# Side-chain changes in an antibody Fv designed against valyl-tRNA synthetase

The starting design was an antibody Fv modelled against a Bacteroidia valyl-tRNA synthetase sequence, possibly a single domain of the protein.

Target: MIKHIVMFKLIDFPSAEEKLAKMQEIKERLEALKEKIDYLRAIRVDFNVNPVESWDLILTTELDSLEDVARYAAHPDHVAVSKEVIAAVKADRACVDYSF

Starting design: VH: EVQLQQSGPELVQPGASVKISCKTSGYIFILQEIHWVKQSHGKSLEWIGGIDNMDGFISYKQSFKDKATLTVDKSSSTAYMELNSLTSEDSAVYYCATNNGGYWGQGTLVTVSA VL: DILLTQSPAILSVSPGERVSFSCRASQSVGNRLHWFQQRINGSPRLLIEYANQRASGIPSRFSGSGSGTDFTLTINSVESEDIADYYCQQRNNLPRTFGSGTKLEIK

Folding the sequences together gives this model.
């Protein structure tokens, strides 16, 4: 079993309200993939609450293998979320894949 | 092992175009971004742009928007950069690298001669 | 664009000495400041990520410090293999930018 964890830092927004609205949209669209991708075992998005840390949100997914991580990444519904909601506002990304 | 292998050196005339390849192995290509960096002789590194291999989203440094074109071929795990309308100012070593710069290609020397 | 100013341009030290490289950003980059080594005829090599985190396989004599606008790369005891150019890079803002570099020479 693979835990696939991604952290995002978003670009600067004109207001905290606008940033939070985008973060909520990202959460909703990513978590909806659970209904679309049958080999996706778990997915959730959480927001950073520690103001001294610079990452804004974390995506946590569970998949059976690294092959399934690649299938998930290439899945049309996942690509659509990335293109439509995330790509233009993503400033930085980090990832870890570990077995458990 | 992770490798980024770039195409070989190019000697070209002014006004020509070149397409540099960056073939990747040893990791999951779709999960990565490929970034391109220019290094003129005796000068520092200059970021050209990056492409997300999953969705094809591209960020360019403004000065390279009309000079460089970034593409990927998912089936061959290869990223490309095309440089158009070459001048002597484009003579440099060009690198591809992973998002955090943990892995770099060996560099491609482009020489634009009169 | 965020300007990264590295100083000095050239450091000349004896083997075994401690050396520090300075990088100053024109505005805050938080901790998103990274250090690269480039030996002659080589590709850049990642040394330090996020101001102070050594990349995999990097010897413990390399360390980084700083946040915001002022950053330092330190080599605790310089070895002959450390002859190279050293660059800082920020990834806090687009476009990504590099410093002008500091050349390390061994006396």
């Amino acid at each position: 079993m693979i835990k696939h964890i991604v952290m995002f830092k978003l670009i600067d927004f004109p207001s905290a309200e606008e940033k939070l609205a985008k973060m909520q949209e990202i959460k909703e669209r990513l978590e909806a993939l659970k209904e679309k991708i049958d080999y996706l075992r778990a997915i959730r998005v959480d927001f950073n609450v520690n103001p001294v840390e610079s990452w804004d949100l974390i995506l946590t997914t569970e998949l059976d293998s690294l092959e399934d991580v690649a299938r998930y990444a290439a899945h049309p519904d996942h690509v659509a979320v990335s293109k439509e909601v995330i790509a233009a506002v993503k400033a930085d990304r980090a990832c870890v894949d570990y077995s458990f | 092992e992770v490798q980024l292998q770039q195409s070989g050196p190019e000697l070209v005339q002014p006004g020509a175009s070149v397409k540099i390849s960056c073939k990747t192995s040893g990791y999951i290509f779709i999960l990565q971004e490929i970034h391109w960096v220019k290094q003129s002789h005796g000068k520092s590194l200059e970021w050209i742009g990056g492409i997300d291999n999953m969705d094809g989203f591209i960020s360019y440094k403004q000065s390279f928007k009309d000079k460089a074109t970034l593409t990927v071929d998912k089936s061959s795990s290869t990223a490309y950069m095309e440089l158009n309308s070459l001048t002597s100012e484009d003579s440099a070593v060009y690198y591809c690298a992973t998002n955090n710069g943990g892995y770099w290609g060996q560099g491609t020397l482009v020489t634009v001669s009169a | 664009d965020i300007l990264l100013t590295q100083s000095p341009a050239i450091l000349s030290v004896s083997p075994g000495e401690r050396v520090s490289f300075s990088c100053r950003a024109s505005q805050s980059v938080g901790n998103r400041l990274h250090w690269f080594q480039q030996r002659i005829n080589g590709s850049p090599r990642l040394l330090i990520e996020y101001a102070n985190q050594r990349a995999s396989g990097i010897p413990s004599r390399f360390s980084g410090s700083g946040s915001g606008t002022d950053f330092t790369l330190t080599i605790n005891s310089v070895e002959s293999e450390d002859i190279a150019d050293y660059y800082c890079q920020q990834r806090n803002n687009l476009p990504r930018t590099f410093g002008s570099g500091t050349k390390l020479e061994i006396k």

Every structure and binding effect described here was computed, not measured. Binder residues are labelled heavy or light and numbered sequentially along each chain.

Heavy Ile28, Ile30 and Leu31 lay on a hydrophobic stretch of the target from Leu66 to Ala74, while heavy Met54, Asp55 and Phe57 reached from target Ala73 to Ala88. Heavy Glu33 and Asp52 both formed salt bridges with target Lys90. Light Arg32 and Tyr50 covered target Lys9, Ser54, Trp55 and Asp92. Each candidate was built from and compared with the best design so far, called the parent sequence.

## 1. Heavy p.Ile28Tyr and light p.Arg91Trp

The binder carrying heavy p.Ile28Tyr and light p.Arg91Trp was predicted to underperform the parent sequence. Heavy Ile28 had rested against target Leu66, and light Arg91 had grazed target Ala91. The candidate could not be placed reliably, leaving the effect of each aromatic ring unknown.

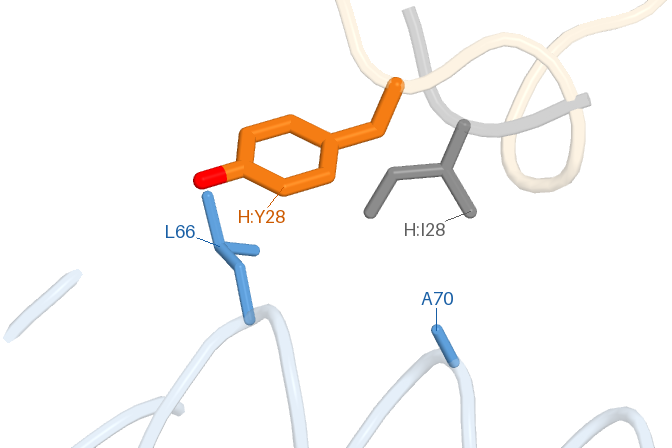
Heavy p.Ile28Tyr near target Leu66 and Ala70, with the old side chain gray, the new one orange and target residues blue. Dashes in these pictures mark polar contacts in a single prediction; the text counts only contacts that most of the models share.

## 2. Light p.Arg32Ser and p.Arg91Leu

Light p.Arg32Ser and p.Arg91Leu were assessed together, and predicted binding fell. Light Arg32 had contacted target Lys9, hydrogen-bonded to Ser54 and formed a salt bridge with Asp92. No dependable pose emerged, but serine probably lacked the size to fill that site.

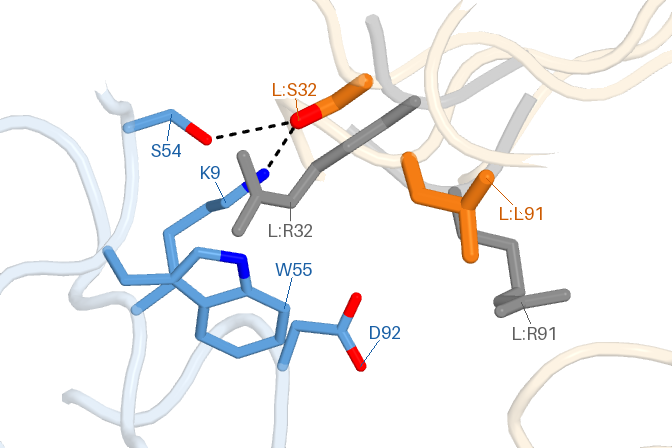
Light p.Arg32Ser and p.Arg91Leu with target Lys9, Ser54, Trp55 and Asp92.

## 3. Heavy p.Met54Val and p.Phe57Tyr

When heavy p.Met54Val and p.Phe57Tyr were introduced, computed binding declined. The methionine had spanned target Ala73, His78, Val79 and Ser82, and the phenylalanine had covered target Ala87 and Ala88. Valine's shorter reach or a hydroxyl on a nonpolar patch may have been responsible, although the new contacts were unresolved.

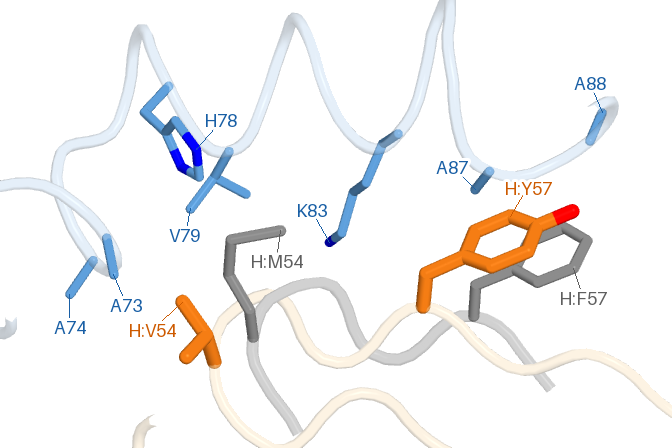
Heavy p.Met54Val and p.Phe57Tyr with target Ala73, His78, Val79, Ala87 and Ala88.

## 4. Light p.Asn31Leu

In the model, light p.Asn31Leu appeared to leave binding about the same. Asparagine had only brushed target Ser54, and leucine found no lasting contact, so there was presumably little to lose. The change was not kept.

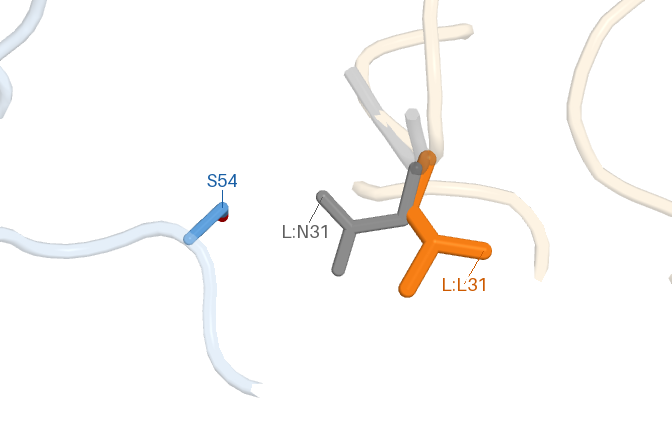
Light p.Asn31Leu beside target Ser54.

## 5. Heavy p.Asp55Arg

With the parent sequence as the baseline, heavy p.Asp55Arg lowered predicted affinity. Aspartate had hydrogen-bonded to target Ser82. The candidate's placement was uncertain, but a long, positive side chain may have fitted poorly where a short, negative one had met the helix.

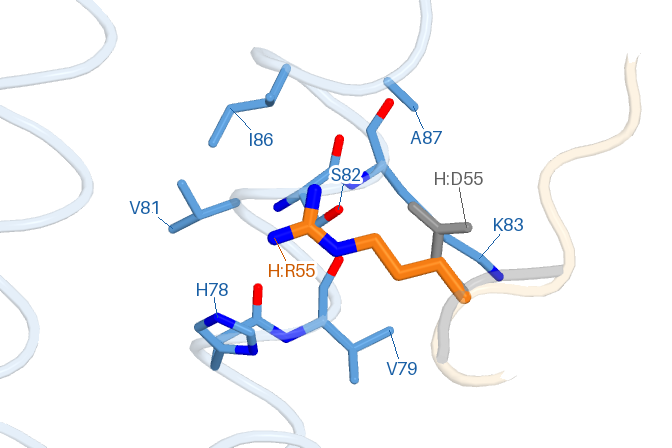
Heavy p.Asp55Arg, overlaid on the parent pose, with target His78, Ser82 and Lys83.

## 6. Heavy p.Ile30Val and light p.Arg32His

With heavy p.Ile30Val and light p.Arg32His, modelled affinity appeared higher, and this candidate became the parent sequence. Heavy Val30 kept target Ala70 but gave up Ala73 and Ala74. Light His32 lost the salt bridge to target Asp92, retained the hydrogen bond to Ser54 and nestled against Lys9, Ser54 and Trp55, suggesting that a compact polar ring suited this site.

Elsewhere, new hydrogen bonds joined the heavy Leu31 backbone to target Arg93, heavy Asn99 to target Asp92, and light Asn31 to target Ser54. Heavy Ile28 left target Leu66, heavy Met54 left target Ser82, and light Tyr50 lost its bond to target Asp92. Neither change could be credited alone.

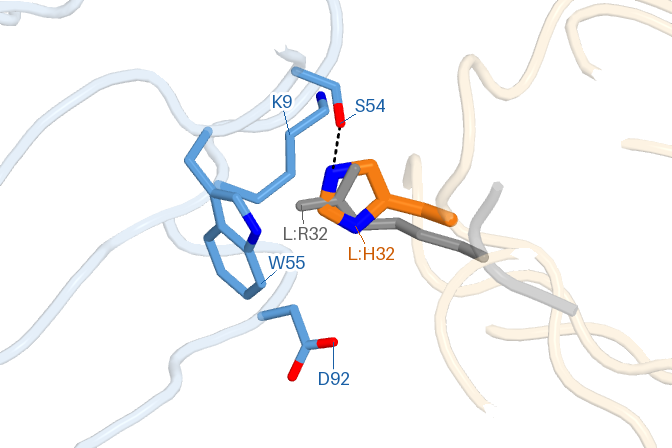
Light p.Arg32His among target Lys9, Ser54, Trp55 and Asp92.

## 7. Heavy p.Leu31Phe and p.Phe57Met

The candidate bearing heavy p.Leu31Phe and p.Phe57Met was predicted to bind far worse than the parent sequence. Heavy Leu31 had touched target Val69 and bonded through its backbone to Arg93, while heavy Phe57 had lain over target Ala87 and Ala88. No reliable pose was obtained. Both replacements were hydrophobic, so shape probably mattered at one or both sites.

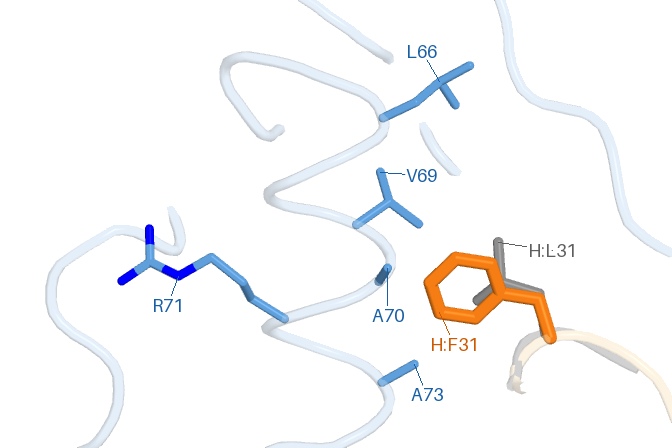
Heavy p.Leu31Phe, overlaid on the parent pose, with target Leu66, Val69 and Ala70.

## 8. Heavy p.Leu31Pro and light p.His32Arg

Heavy p.Leu31Pro was assessed with light p.His32Arg, and predicted binding fell far below that of the parent sequence. Proline constrains the backbone and may have disrupted the bond to target Arg93. Restoring arginine also removed the ring that had met target Trp55. The pose was too uncertain to confirm either explanation.

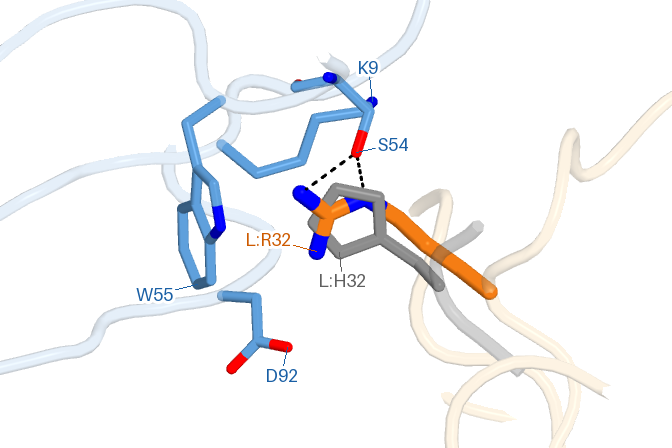
Light p.His32Arg with target Lys9, Ser54, Trp55 and Asp92.

## 9. Heavy p.Asp52Ser and light p.Arg91Gln

When heavy p.Asp52Ser and light p.Arg91Gln were introduced, predicted binding improved, and both were carried forward. Heavy Ser52 gave up the salt bridge to target Lys90 and made no stable contact. Light Arg91 had by then formed a salt bridge with target Asp92, which glutamine replaced with a hydrogen bond while staying packed against it.

Light His32 gained a hydrogen bond to target Asp92, heavy Asp55 reached target His78, and heavy Phe57 met target Lys90. Heavy Leu31 lost both its contacts, and heavy Met54 left target His78. The new bonds and packing may have outweighed two salt bridges, although neither change was tested alone.

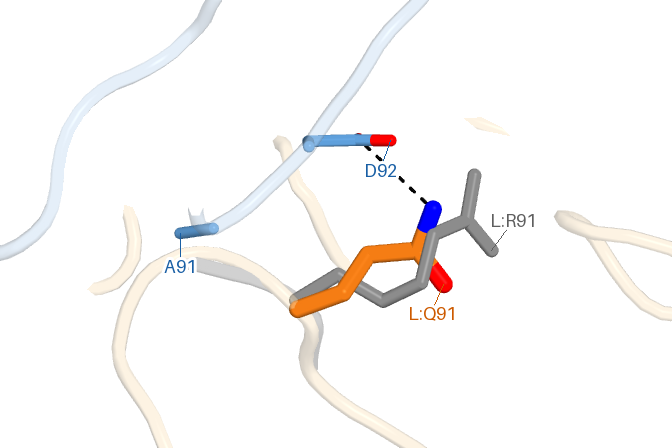
Light p.Arg91Gln beside target Ala91 and Asp92.

## 10. Heavy p.Asn99Gln

In the model, heavy p.Asn99Gln appeared to strengthen binding, and it joined the parent sequence. Asparagine had hydrogen-bonded to the backbone of target Arg93. Glutamine kept that bond and added one to target Asp92, probably because an extra methylene let its amide reach both.

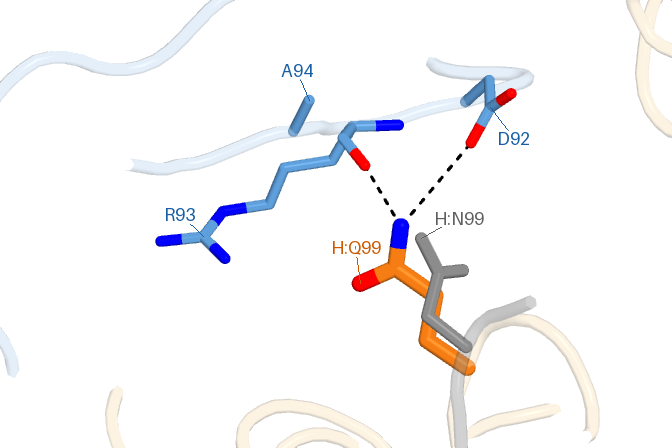
Heavy p.Asn99Gln with target Asp92, Arg93 and Ala94.

## 11. Heavy p.Gly56Phe and light p.Leu94Tyr

Relative to the parent sequence, heavy p.Gly56Phe with light p.Leu94Tyr sharply lowered computed affinity. Glycine had skimmed target Val79, Ser82 and Lys83, whereas phenylalanine skimmed only Lys83. Light Tyr94 kept leucine's contacts with target Ile11 and Ala91, packed against Lys90 and hydrogen-bonded to its backbone. Heavy Leu31 regained its bond to target Arg93, while light Asn93 lost target Ile11. These contacts did not explain so large a decline.

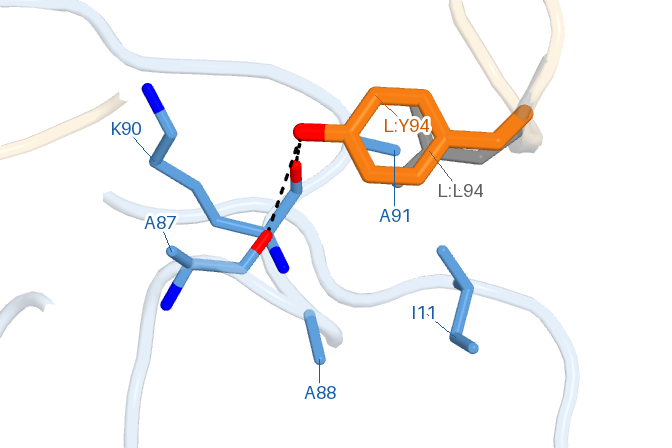
Light p.Leu94Tyr with target Ile11, Lys90 and Ala91.

## 12. Heavy p.Phe57Arg and light p.Asn93Ser

With heavy p.Phe57Arg and light p.Asn93Ser, predicted affinity seemed far lower. Heavy Phe57 had leaned on target Ala87 and Lys90, and light Asn93 had contacted target Ile11 and Asp12, bonding to the latter's backbone. The candidate had no trustworthy pose, but arginine may have repelled the lysine, or serine may have been too short.

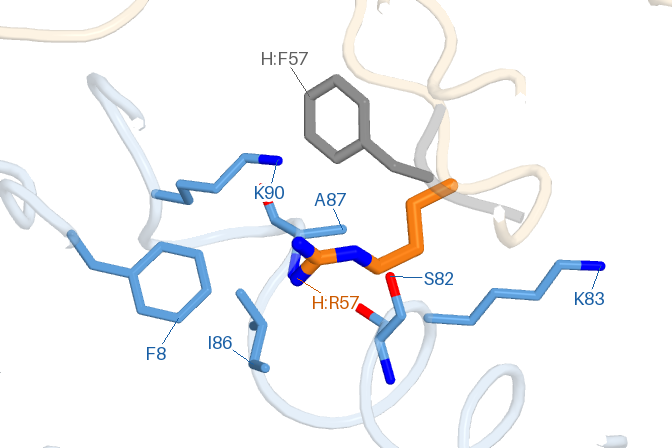
Heavy p.Phe57Arg, overlaid on the parent pose, with target Lys83, Ala87 and Lys90.

## 13. Heavy p.Ser59Gly

The binder carrying heavy p.Ser59Gly was predicted to underperform the parent sequence. Neither residue touched the target consistently, so the contacts offered no explanation. Glycine may have loosened the neighbouring binder loop.

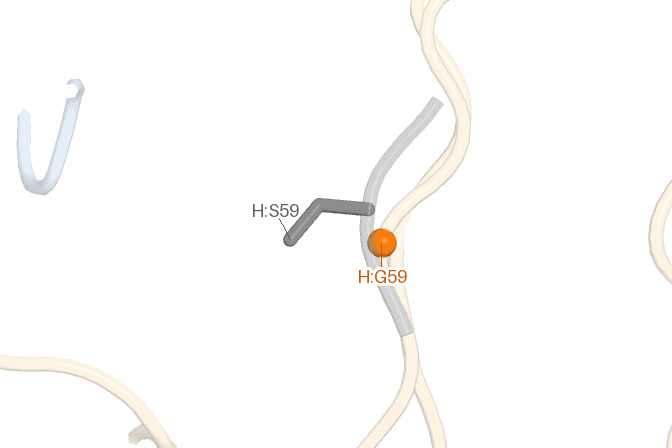
Heavy p.Ser59Gly, with no target residue near enough to be drawn.

## 14. Light p.Asn31Ile

Light p.Asn31Ile was assessed, and the binder was predicted to perform much like the parent sequence, which was retained. A hydrogen bond to target Ser54 gave way to glancing contacts with Ser54 and Trp55, suggesting that this bond contributed little.

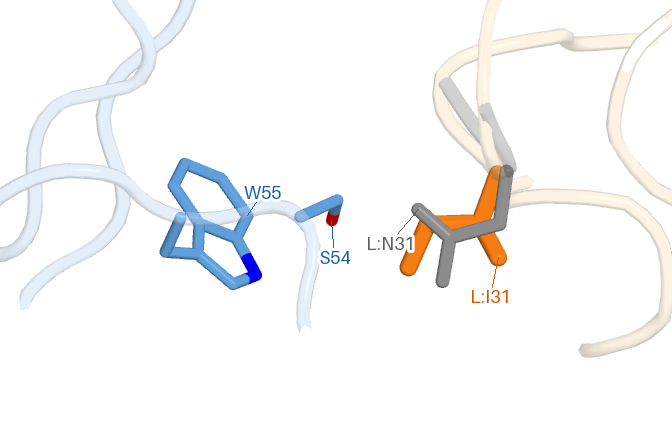
Light p.Asn31Ile beside target Ser54 and Trp55.

## 15. Heavy p.Met54Ala and p.Asp55Arg

When heavy p.Met54Ala and p.Asp55Arg were introduced, computed binding declined steeply. Heavy Met54 had covered target Ala70 and Ala73, while heavy Asp55 had contacted target Ala73 and His78 and made a backbone hydrogen bond to Ser82. The new arrangement was unresolved, but lost packing may have compounded the penalty seen with arginine alone in candidate 5.

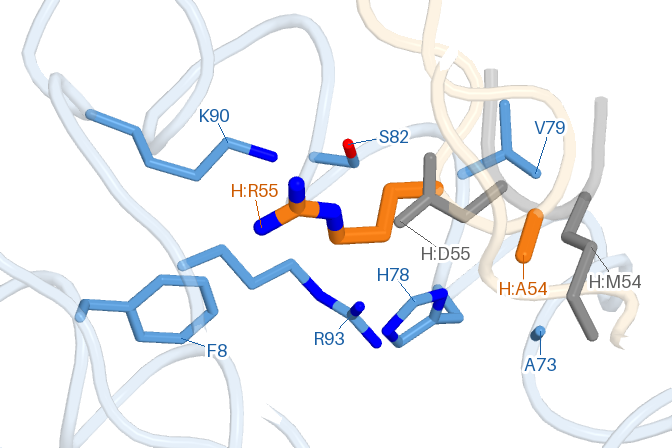
Heavy p.Met54Ala and p.Asp55Arg, overlaid on the parent pose, with target Ala73, His78 and Ser82.

## 16. Light p.Asn93Asp and p.Leu94Trp

In the model, light p.Asn93Asp with p.Leu94Trp appeared to leave binding far weaker. Asparagine had bonded to the backbone of target Asp12, and leucine had sat against target Ile11 and Ala91. Repulsion between aspartates or crowding by tryptophan was plausible, though no convincing pose was available to support either.

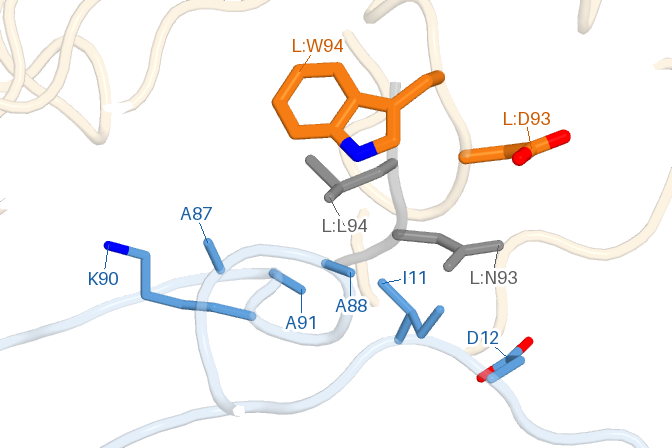
Light p.Asn93Asp and p.Leu94Trp with target Ile11, Asp12 and Ala91.

## 17. Light p.Tyr50Phe

Against the parent sequence, light p.Tyr50Phe greatly lowered predicted affinity. The ring still rested on target Trp55, but both the packing and the hydrogen bond with target Asp92 disappeared. The hydroxyl therefore seemed important in this interface, even though candidate 6 had improved while losing the same bond.

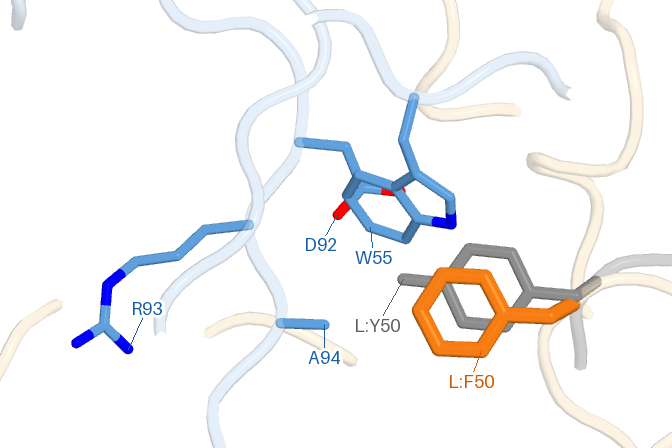
Light p.Tyr50Phe with target Trp55, Asp92 and Arg93.

## Final design and the target's preferences

Candidate 10 was the best overall, carrying heavy p.Ile30Val, p.Asp52Ser and p.Asn99Gln with light p.Arg32His and p.Arg91Gln. Its predicted binding was far better than the starting design's, and its interface was modelled with moderate confidence.

Final design: VH: EVQLQQSGPELVQPGASVKISCKTSGYIFVLQEIHWVKQSHGKSLEWIGGISNMDGFISYKQSFKDKATLTVDKSSSTAYMELNSLTSEDSAVYYCATQNGGYWGQGTLVTVSA VL: DILLTQSPAILSVSPGERVSFSCRASQSVGNHLHWFQQRINGSPRLLIEYANQRASGIPSRFSGSGSGTDFTLTINSVESEDIADYYCQQQNNLPRTFGSGTKLEIK

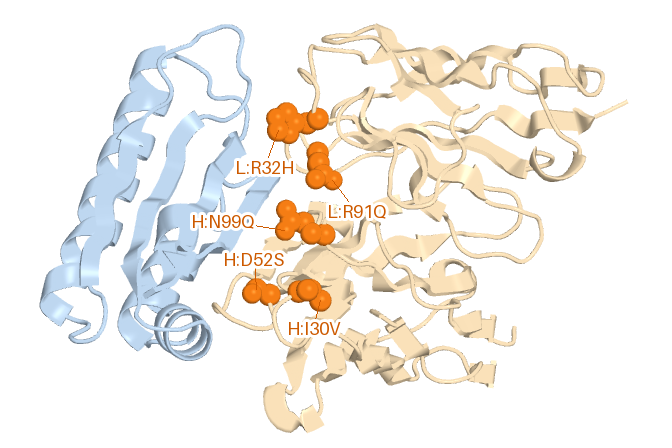
The final complex, with the target pale blue, the binder pale orange and side chains differing from the start as orange spheres.

The predictions favored surrounding target Asp92 with neutral hydrogen-bonding side chains: light His32, Tyr50 and Gln91, and heavy Gln99, with the two rings also against target Trp55. Single changes supported heavy Gln99 and light Tyr50 most directly.

The favored interface also held a long hydrophobic side chain, heavy Met54, on target Ala70 and Ala73, the short heavy Asp55 by target His78, and the aromatic heavy Phe57 on target Ala87 and Lys90. Acidic heavy Glu33 paired with that lysine. The amides of light Gln27, Asn92 and Asn93 lay along target Lys9, Ile11 and Asp12, and aliphatic light Leu94 covered target Ile11 and Ala91.

The predictions disfavored removing the light Tyr50 hydroxyl, placing arginine at heavy 55 or placing glycine at heavy 59. Paired changes argued less directly against shortening heavy Met54, replacing heavy Leu31, heavy Phe57 or light Asn93, and adding aromatic bulk at heavy 56 or light 94.